User: The target is a Streptomyces anti-sigma factor antagonist: MPNLEVFTHHRPDITLMALSGEMDLASCPALEQATLVTPARRGTLHMDLSGVTFMDSSGVNLLLRLRRRLLADGGRLLVTGLREQPSDVLHVTGVDTLLDTDRTARLPAPRQP

The starting design is a 74-residue minibinder: MNEREQYKAVFEKLRKIMQREFKYFVEEEGMTPEQAMSHILAHSPEFHEALREFRVVHPKNIKEEREAKERGEN

Backbone model:
Amino acid sequence: MPNLEVFTHHRPDITLMALSGEMDLASCPALEQATLVTPARRGTLHMDLSGVTFMDSSGVNLLLRLRRRLLADGGRLLVTGLREQPSDVLHVTGVDTLLDTDRTARLPAPRQP
Amino acid sequence: MNEREQYKAVFEKLRKIMQREFKYFVEEEGMTPEQAMSHILAHSPEFHEALREFRVVHPKNIKEEREAKERGEN
Repeated sequence: MPNLEVFTHHRPDITLMALSGEMDLASCPALEQATLVTPARRGTLHMDLSGVTFMDSSGVNLLLRLRRRLLADGGRLLVTGLREQPSDVLHVTGVDTLLDTDRTARLPAPRQP
Repeated sequence: MNEREQYKAVFEKLRKIMQREFKYFVEEEGMTPEQAMSHILAHSPEFHEALREFRVVHPKNIKEEREAKERGEN
């Protein structure tokens, strides 16, 4: 996949998915399918977004659907490594307030002088 | 306007769209905050179009877009 690569590492209580590239309309269907074939029942799905340079509404909505699915199954979604653009789109939508991230402490909206 | 100011302008446009639609769906349609966010993400053409602009002007993506444009990709 030229615009998104997914690397998955399975452990008993946690599945790590490390992403590289862009989370957009083109890449999100395959990403969502990958999350379906690796269910983290009662465990943590850890999505490491440190390689993600861009996220659009498809990417944000995918994170919401994953969170909802995992919580319904007694698990959780952990998102780490947010870069500036993905963090900004999560912040402008308010979705950052719903996600467990390494940036769950508030970060003010970018207001440039 | 420099690249950072263009980014800030588009970011503020996104923020205003989200604030307006979020307020409408929570206050007028009675959605929970999470329902309103999900609805806007899935169904708002105005928000989707503004996100397309955001991709173009984000500082990291500006360099990548120039390189893709030079190769005929978008």

Where do they meet?

Reply: Three binder helices cover a largely helical site. Its middle includes target V60, L64, V89, V92, T93 and L98, bordered by acidic E22, D24, E84 and D88 and basic R67 and R68. All structures and outcomes here are computed predictions, with no assay behind them.

User: With the start as the baseline, the first trial mutates the binder with M37V/R55I. What happens?

Reply: M37 rests on target G94, V95 and L98, while R55 pairs with target E22 and D24 and touches target F54. The variant is a poorer predicted binder. It has no reliable pose, so contacts cannot explain why, though valine may be too short to replace methionine.

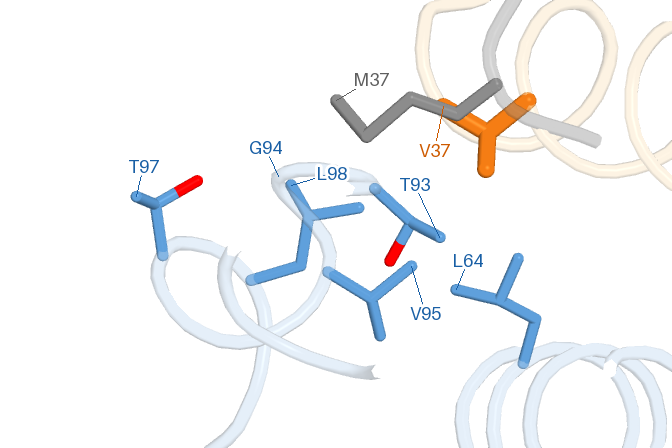
M37V near target G94, V95 and L98, with the old side chain gray, the new one orange and target residues blue. The close-ups each come from a single predicted structure, whose polar contacts are dashed; the text counts only contacts that most of the models share.

User: What about E12M/L41F?

Reply: E12 makes no lasting contact, whereas L41 sits against target S57, V60 and N61. This pair underperforms badly in silico and cannot be placed with confidence. Phenylalanine may crowd the leucine's space, but neither mutation is tested alone.

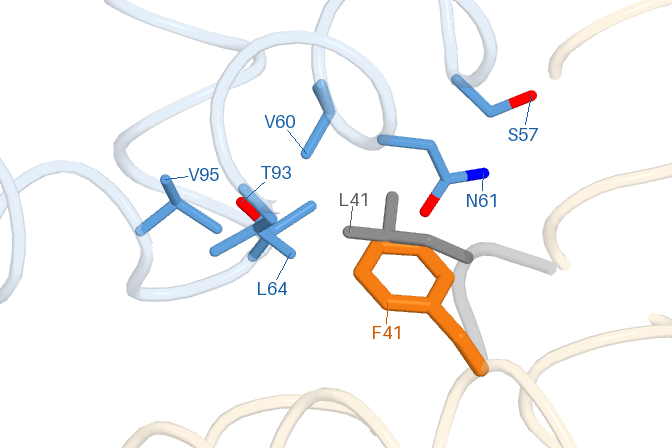
L41F beside target S57, V60 and N61.

User: And A42S?

Reply: A42 only grazes target N61. Predicted binding is about the same, so the start remains the baseline. Serine hydrogen-bonds to that asparagine, perhaps merely replacing a bond to water.

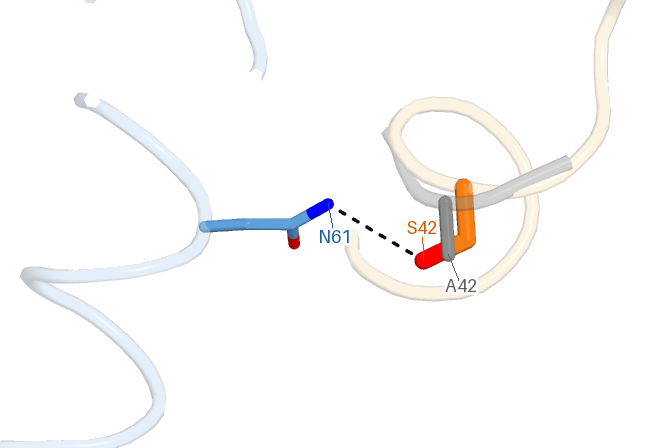
A42S beside target N61.

User: What does L51M do?

Reply: L51 lies against target D56 and S57. The mutation is expected to enhance affinity greatly and joins the baseline. Methionine keeps target D56 and reaches target V89, while binder E34 gains contact with target L64. A flexible, unbranched chain probably reaches the hydrophobic valine more easily.

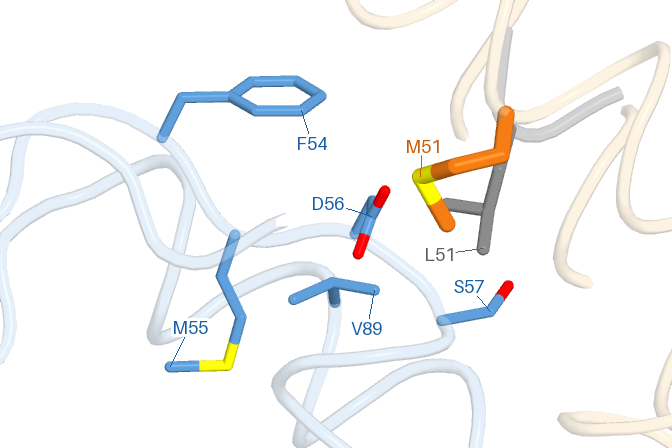
L51M among target D56, S57 and V89.

User: How does Y7S/F11E fare?

Reply: Y7 touches and hydrogen-bonds to target D88, and F11 covers target D88 and V92. The variant is far less likely to bind, by the model. Serine loses contact, glutamate puts negative charge beside target D88, and binder R4 loses its salt bridge to target E84. Repulsion and lost packing may both contribute.

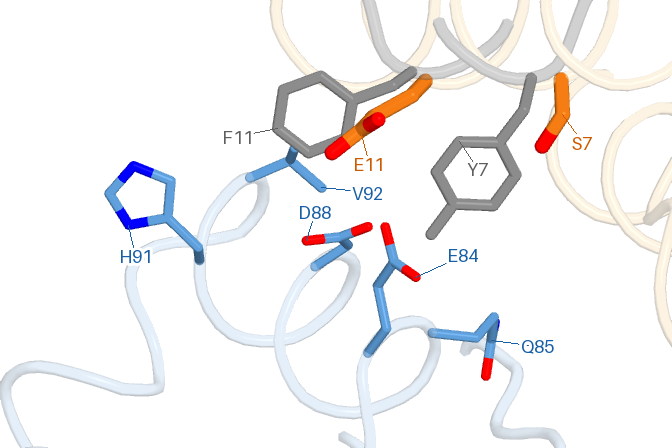
Y7S/F11E near target E84, D88 and V92.

User: And R4N/E34Y?

Reply: R4 pairs with target E84. E34 pairs with target R67 and R68 and touches target L64 and L98. This is a much poorer predicted binder. Asparagine makes no stable contact, tyrosine leans on target L64 and R68, and packing shifts at binder Y7, M37 and F47. Lost charge pairing or the ring's bulk could be responsible.

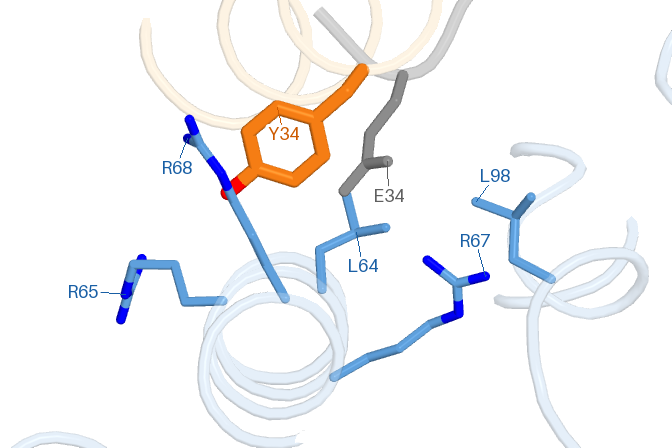
E34Y near target L64, R67 and R68.

User: What comes of F11L/F54L?

Reply: F11 covers target D88 and V92, and binder F54 rests on target Q85. The pair outperforms the baseline in silico and is carried forward. L11 keeps both partners, while L54 only brushes target F54, Q85 and V89. Binder L14 loses target V92, and binder E34 loses target L64. The contacts do not explain the gain.

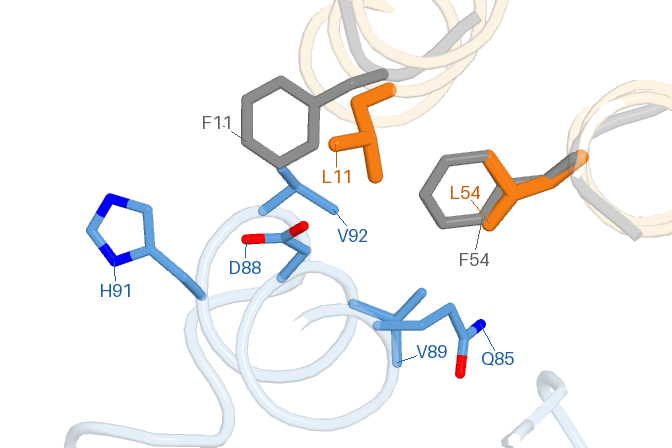
F11L/F54L near target Q85, D88 and V92.

User: What about R15K/M18F/N61M?

Reply: R15 touches target V92, M18 touches target T93, and binder N61 has no regular partner. The result is a better predicted binder and becomes the baseline. K15 and F18 keep those partners, M61 skims target E84, and binder M37 gains contact with target L98. The ring may cover target T93 more fully, though no single mutation can be credited.

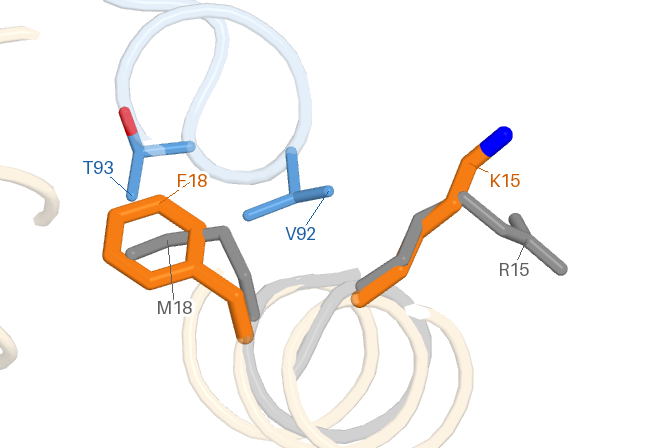
R15K/M18F beside target V92 and T93.

User: And K15Y/E34Q/R55Y?

Reply: K15 touches target V92, and E34 pairs with target R67 and R68. R55 pairs with target E22 and D24 and lies against target F54. Expected affinity holds roughly steady, and the baseline stays. The tyrosines preserve the packing, but these salt bridges vanish, leaving Q34 grazing target L98. Those charge pairs may add little, or aromatic packing may compensate.

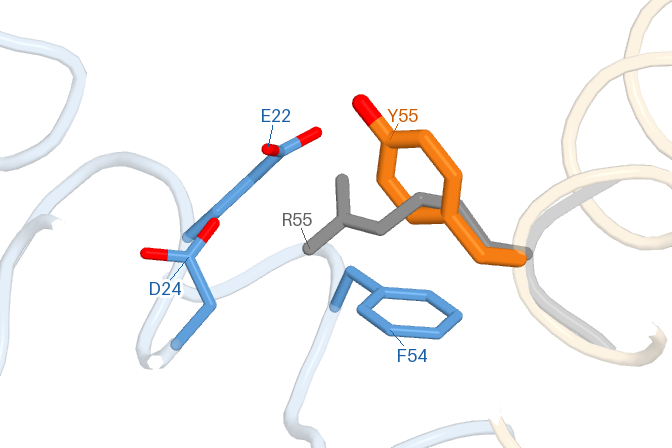
R55Y near target E22, D24 and F54.

User: What happens with F18L/S38Y/L41N?

Reply: F18 covers target T93, and S38 hydrogen-bonds to target N61. L41 nestles against target S57, V60 and N61, with a backbone hydrogen bond to that serine. The combination is expected to reduce affinity sharply. L18 touches target V92 and T93, Y38 meets target L64 and R68, and N41 shifts to target N61 and L64. Losing leucine's hydrophobic fit is a plausible cause, although the other mutations may share the blame.

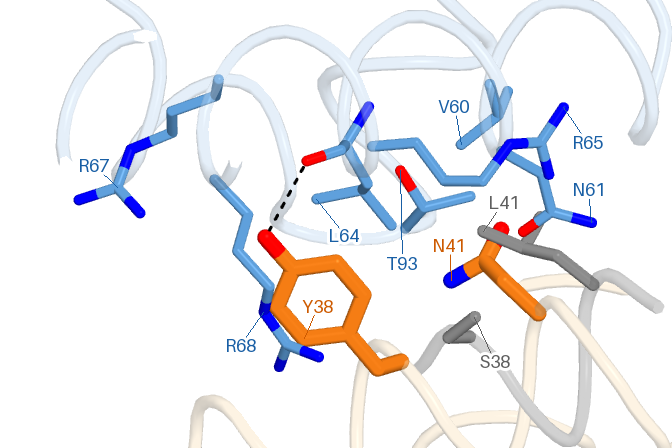
S38Y/L41N near target V60, N61, L64 and R68.

User: How about F18Q/L54P?

Reply: F18 rests on target T93, and L54 lightly contacts target F54, Q85 and V89. By the model, binding becomes much less likely. Glutamine still touches target T93 and hydrogen-bonds to its backbone, but proline loses contact, and binder H58 leaves target F54. Proline may distort the third helix, and burying a polar glutamine could also be costly.

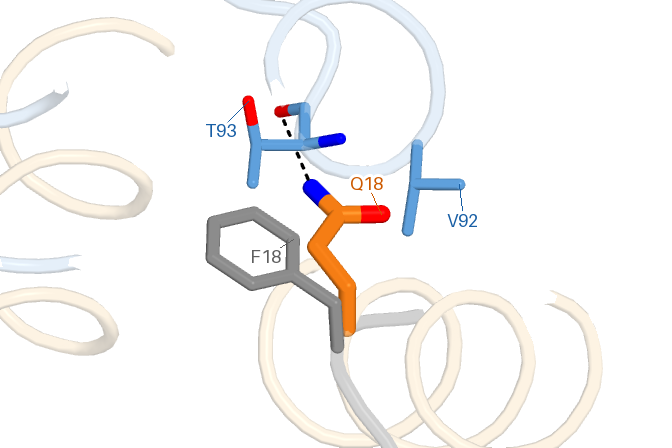
F18Q beside target V92 and T93.

User: What does S38Q do?

Reply: S38 hydrogen-bonds to target N61. The variant performs about equally in silico and is not kept. Glutamine retains a backbone hydrogen bond there and bonds to target R68, which loses its salt bridge with binder E34. That looks like an even trade.

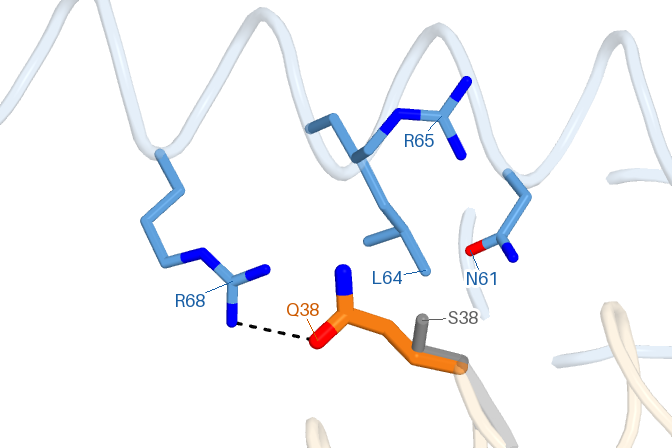
S38Q near target N61 and R68.

User: And Y7R?

Reply: Y7 lies on target Q85 and D88, hydrogen-bonding to the latter. Predicted affinity hardly moves, so tyrosine stays. Arginine forms salt bridges with target E84 and D88, suggesting that this acidic patch accepts charge pairing in place of aromatic packing.

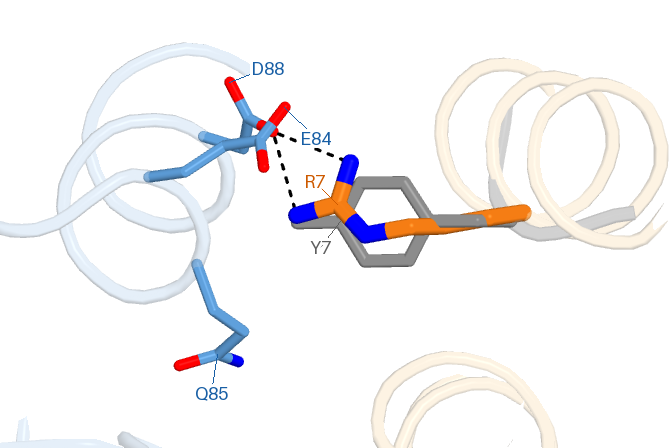
Y7R beside target E84, Q85 and D88.

User: What about E3G/T32L?

Reply: Neither E3, in the first helix, nor T32, in a loop, consistently touches the target. The variant is about as likely to bind, by the model, and is not adopted. The new residues also stay clear of the target, which probably explains the tolerance.

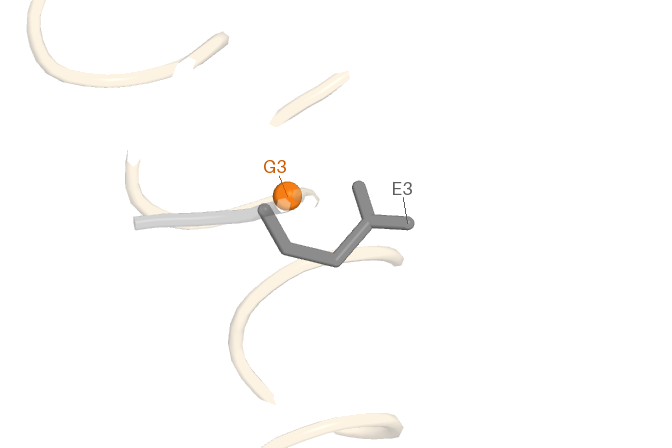
E3G, with no target residue close enough to draw.

User: How does E34V/H48N fare?

Reply: E34 pairs with target R67 and R68, and H48 hydrogen-bonds to target S57. This is a comparable predicted binder, leaving the baseline in place. Asparagine preserves the hydrogen bond, while valine only brushes target L98. The salt bridges of binder E34 again seem dispensable, pointing to R4N or tyrosine's bulk as the problem in R4N/E34Y.

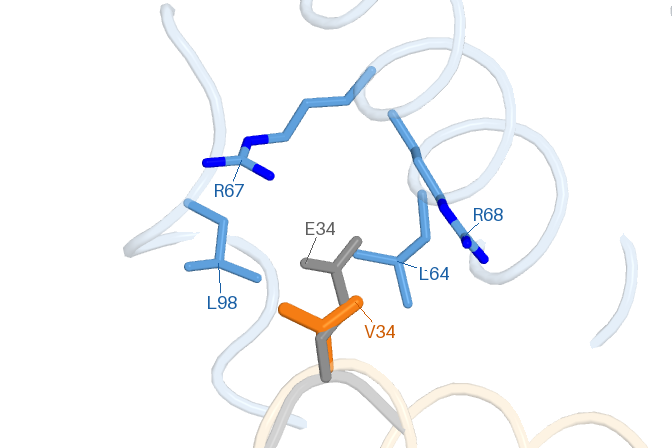
E34V near target R67, R68 and L98.

User: And S38H?

Reply: The baseline serine hydrogen-bonds to target N61. Expected affinity is essentially unchanged, so serine remains. Histidine also bonds there and adds contact with target L64 and R65, but binder E34 loses its salt bridges and binder M37 leaves target G94. Small gains and losses may cancel.

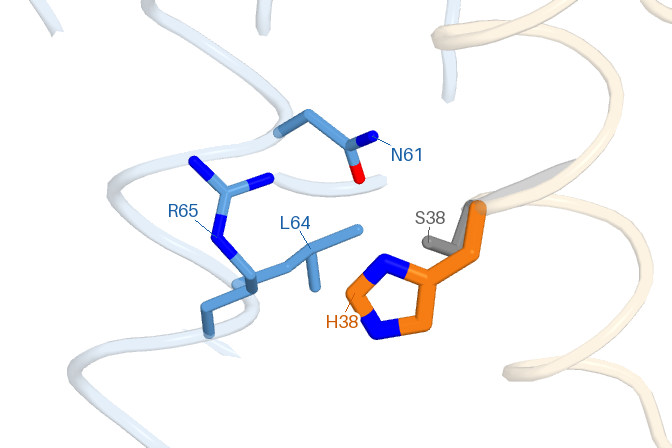
S38H beside target N61, L64 and R65.

User: Which design ranks highest overall?

Reply: The one carrying F11L/R15K/M18F/L51M/F54L/N61M, a far better predicted binder than the start, with a confidently modelled interface: MNEREQYKAVLEKLKKIFQREFKYFVEEEGMTPEQAMSHILAHSPEFHEAMRELRVVHPKMIKEEREAKERGEN

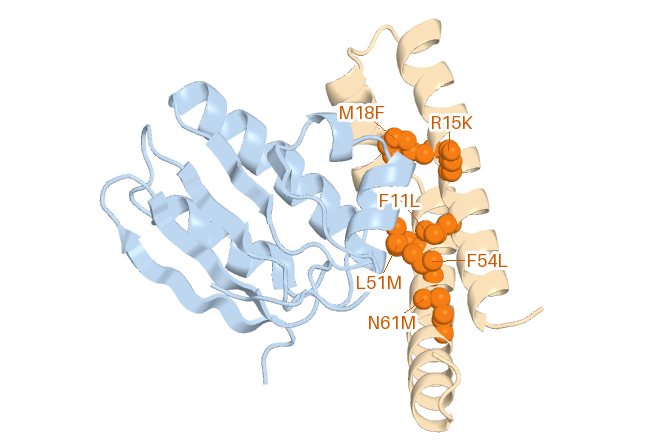
The whole final complex, with the target pale blue, the binder pale orange and side chains that differ from the start as orange spheres.

User: What does this target want from a binder?

Reply: The predictions favor a well-fitted hydrophobic middle. The clearest case is binder M51 reaching target V89, the only gain traced to a single mutation. Combined mutations also support L41 against target V60, M37 against target L98, F18 over target T93 and L11 beside target D88.

Around that middle, the predictions favor keeping binder R4 near target E84, with tyrosine or arginine at binder position 7 facing target D88. Hydrogen-bonding side chains suit binder positions 38 and 48, near target N61 and S57, and more than one kind fits each. The salt bridges of binder E34 and R55 appear replaceable.

They disfavor a negative charge beside target D88, an aromatic or polar replacement for binder L41, shorter side chains at binder positions 4, 7 and 37, and proline in the third helix. Each of these warnings comes from mutations made together, so the individual causes remain inferences.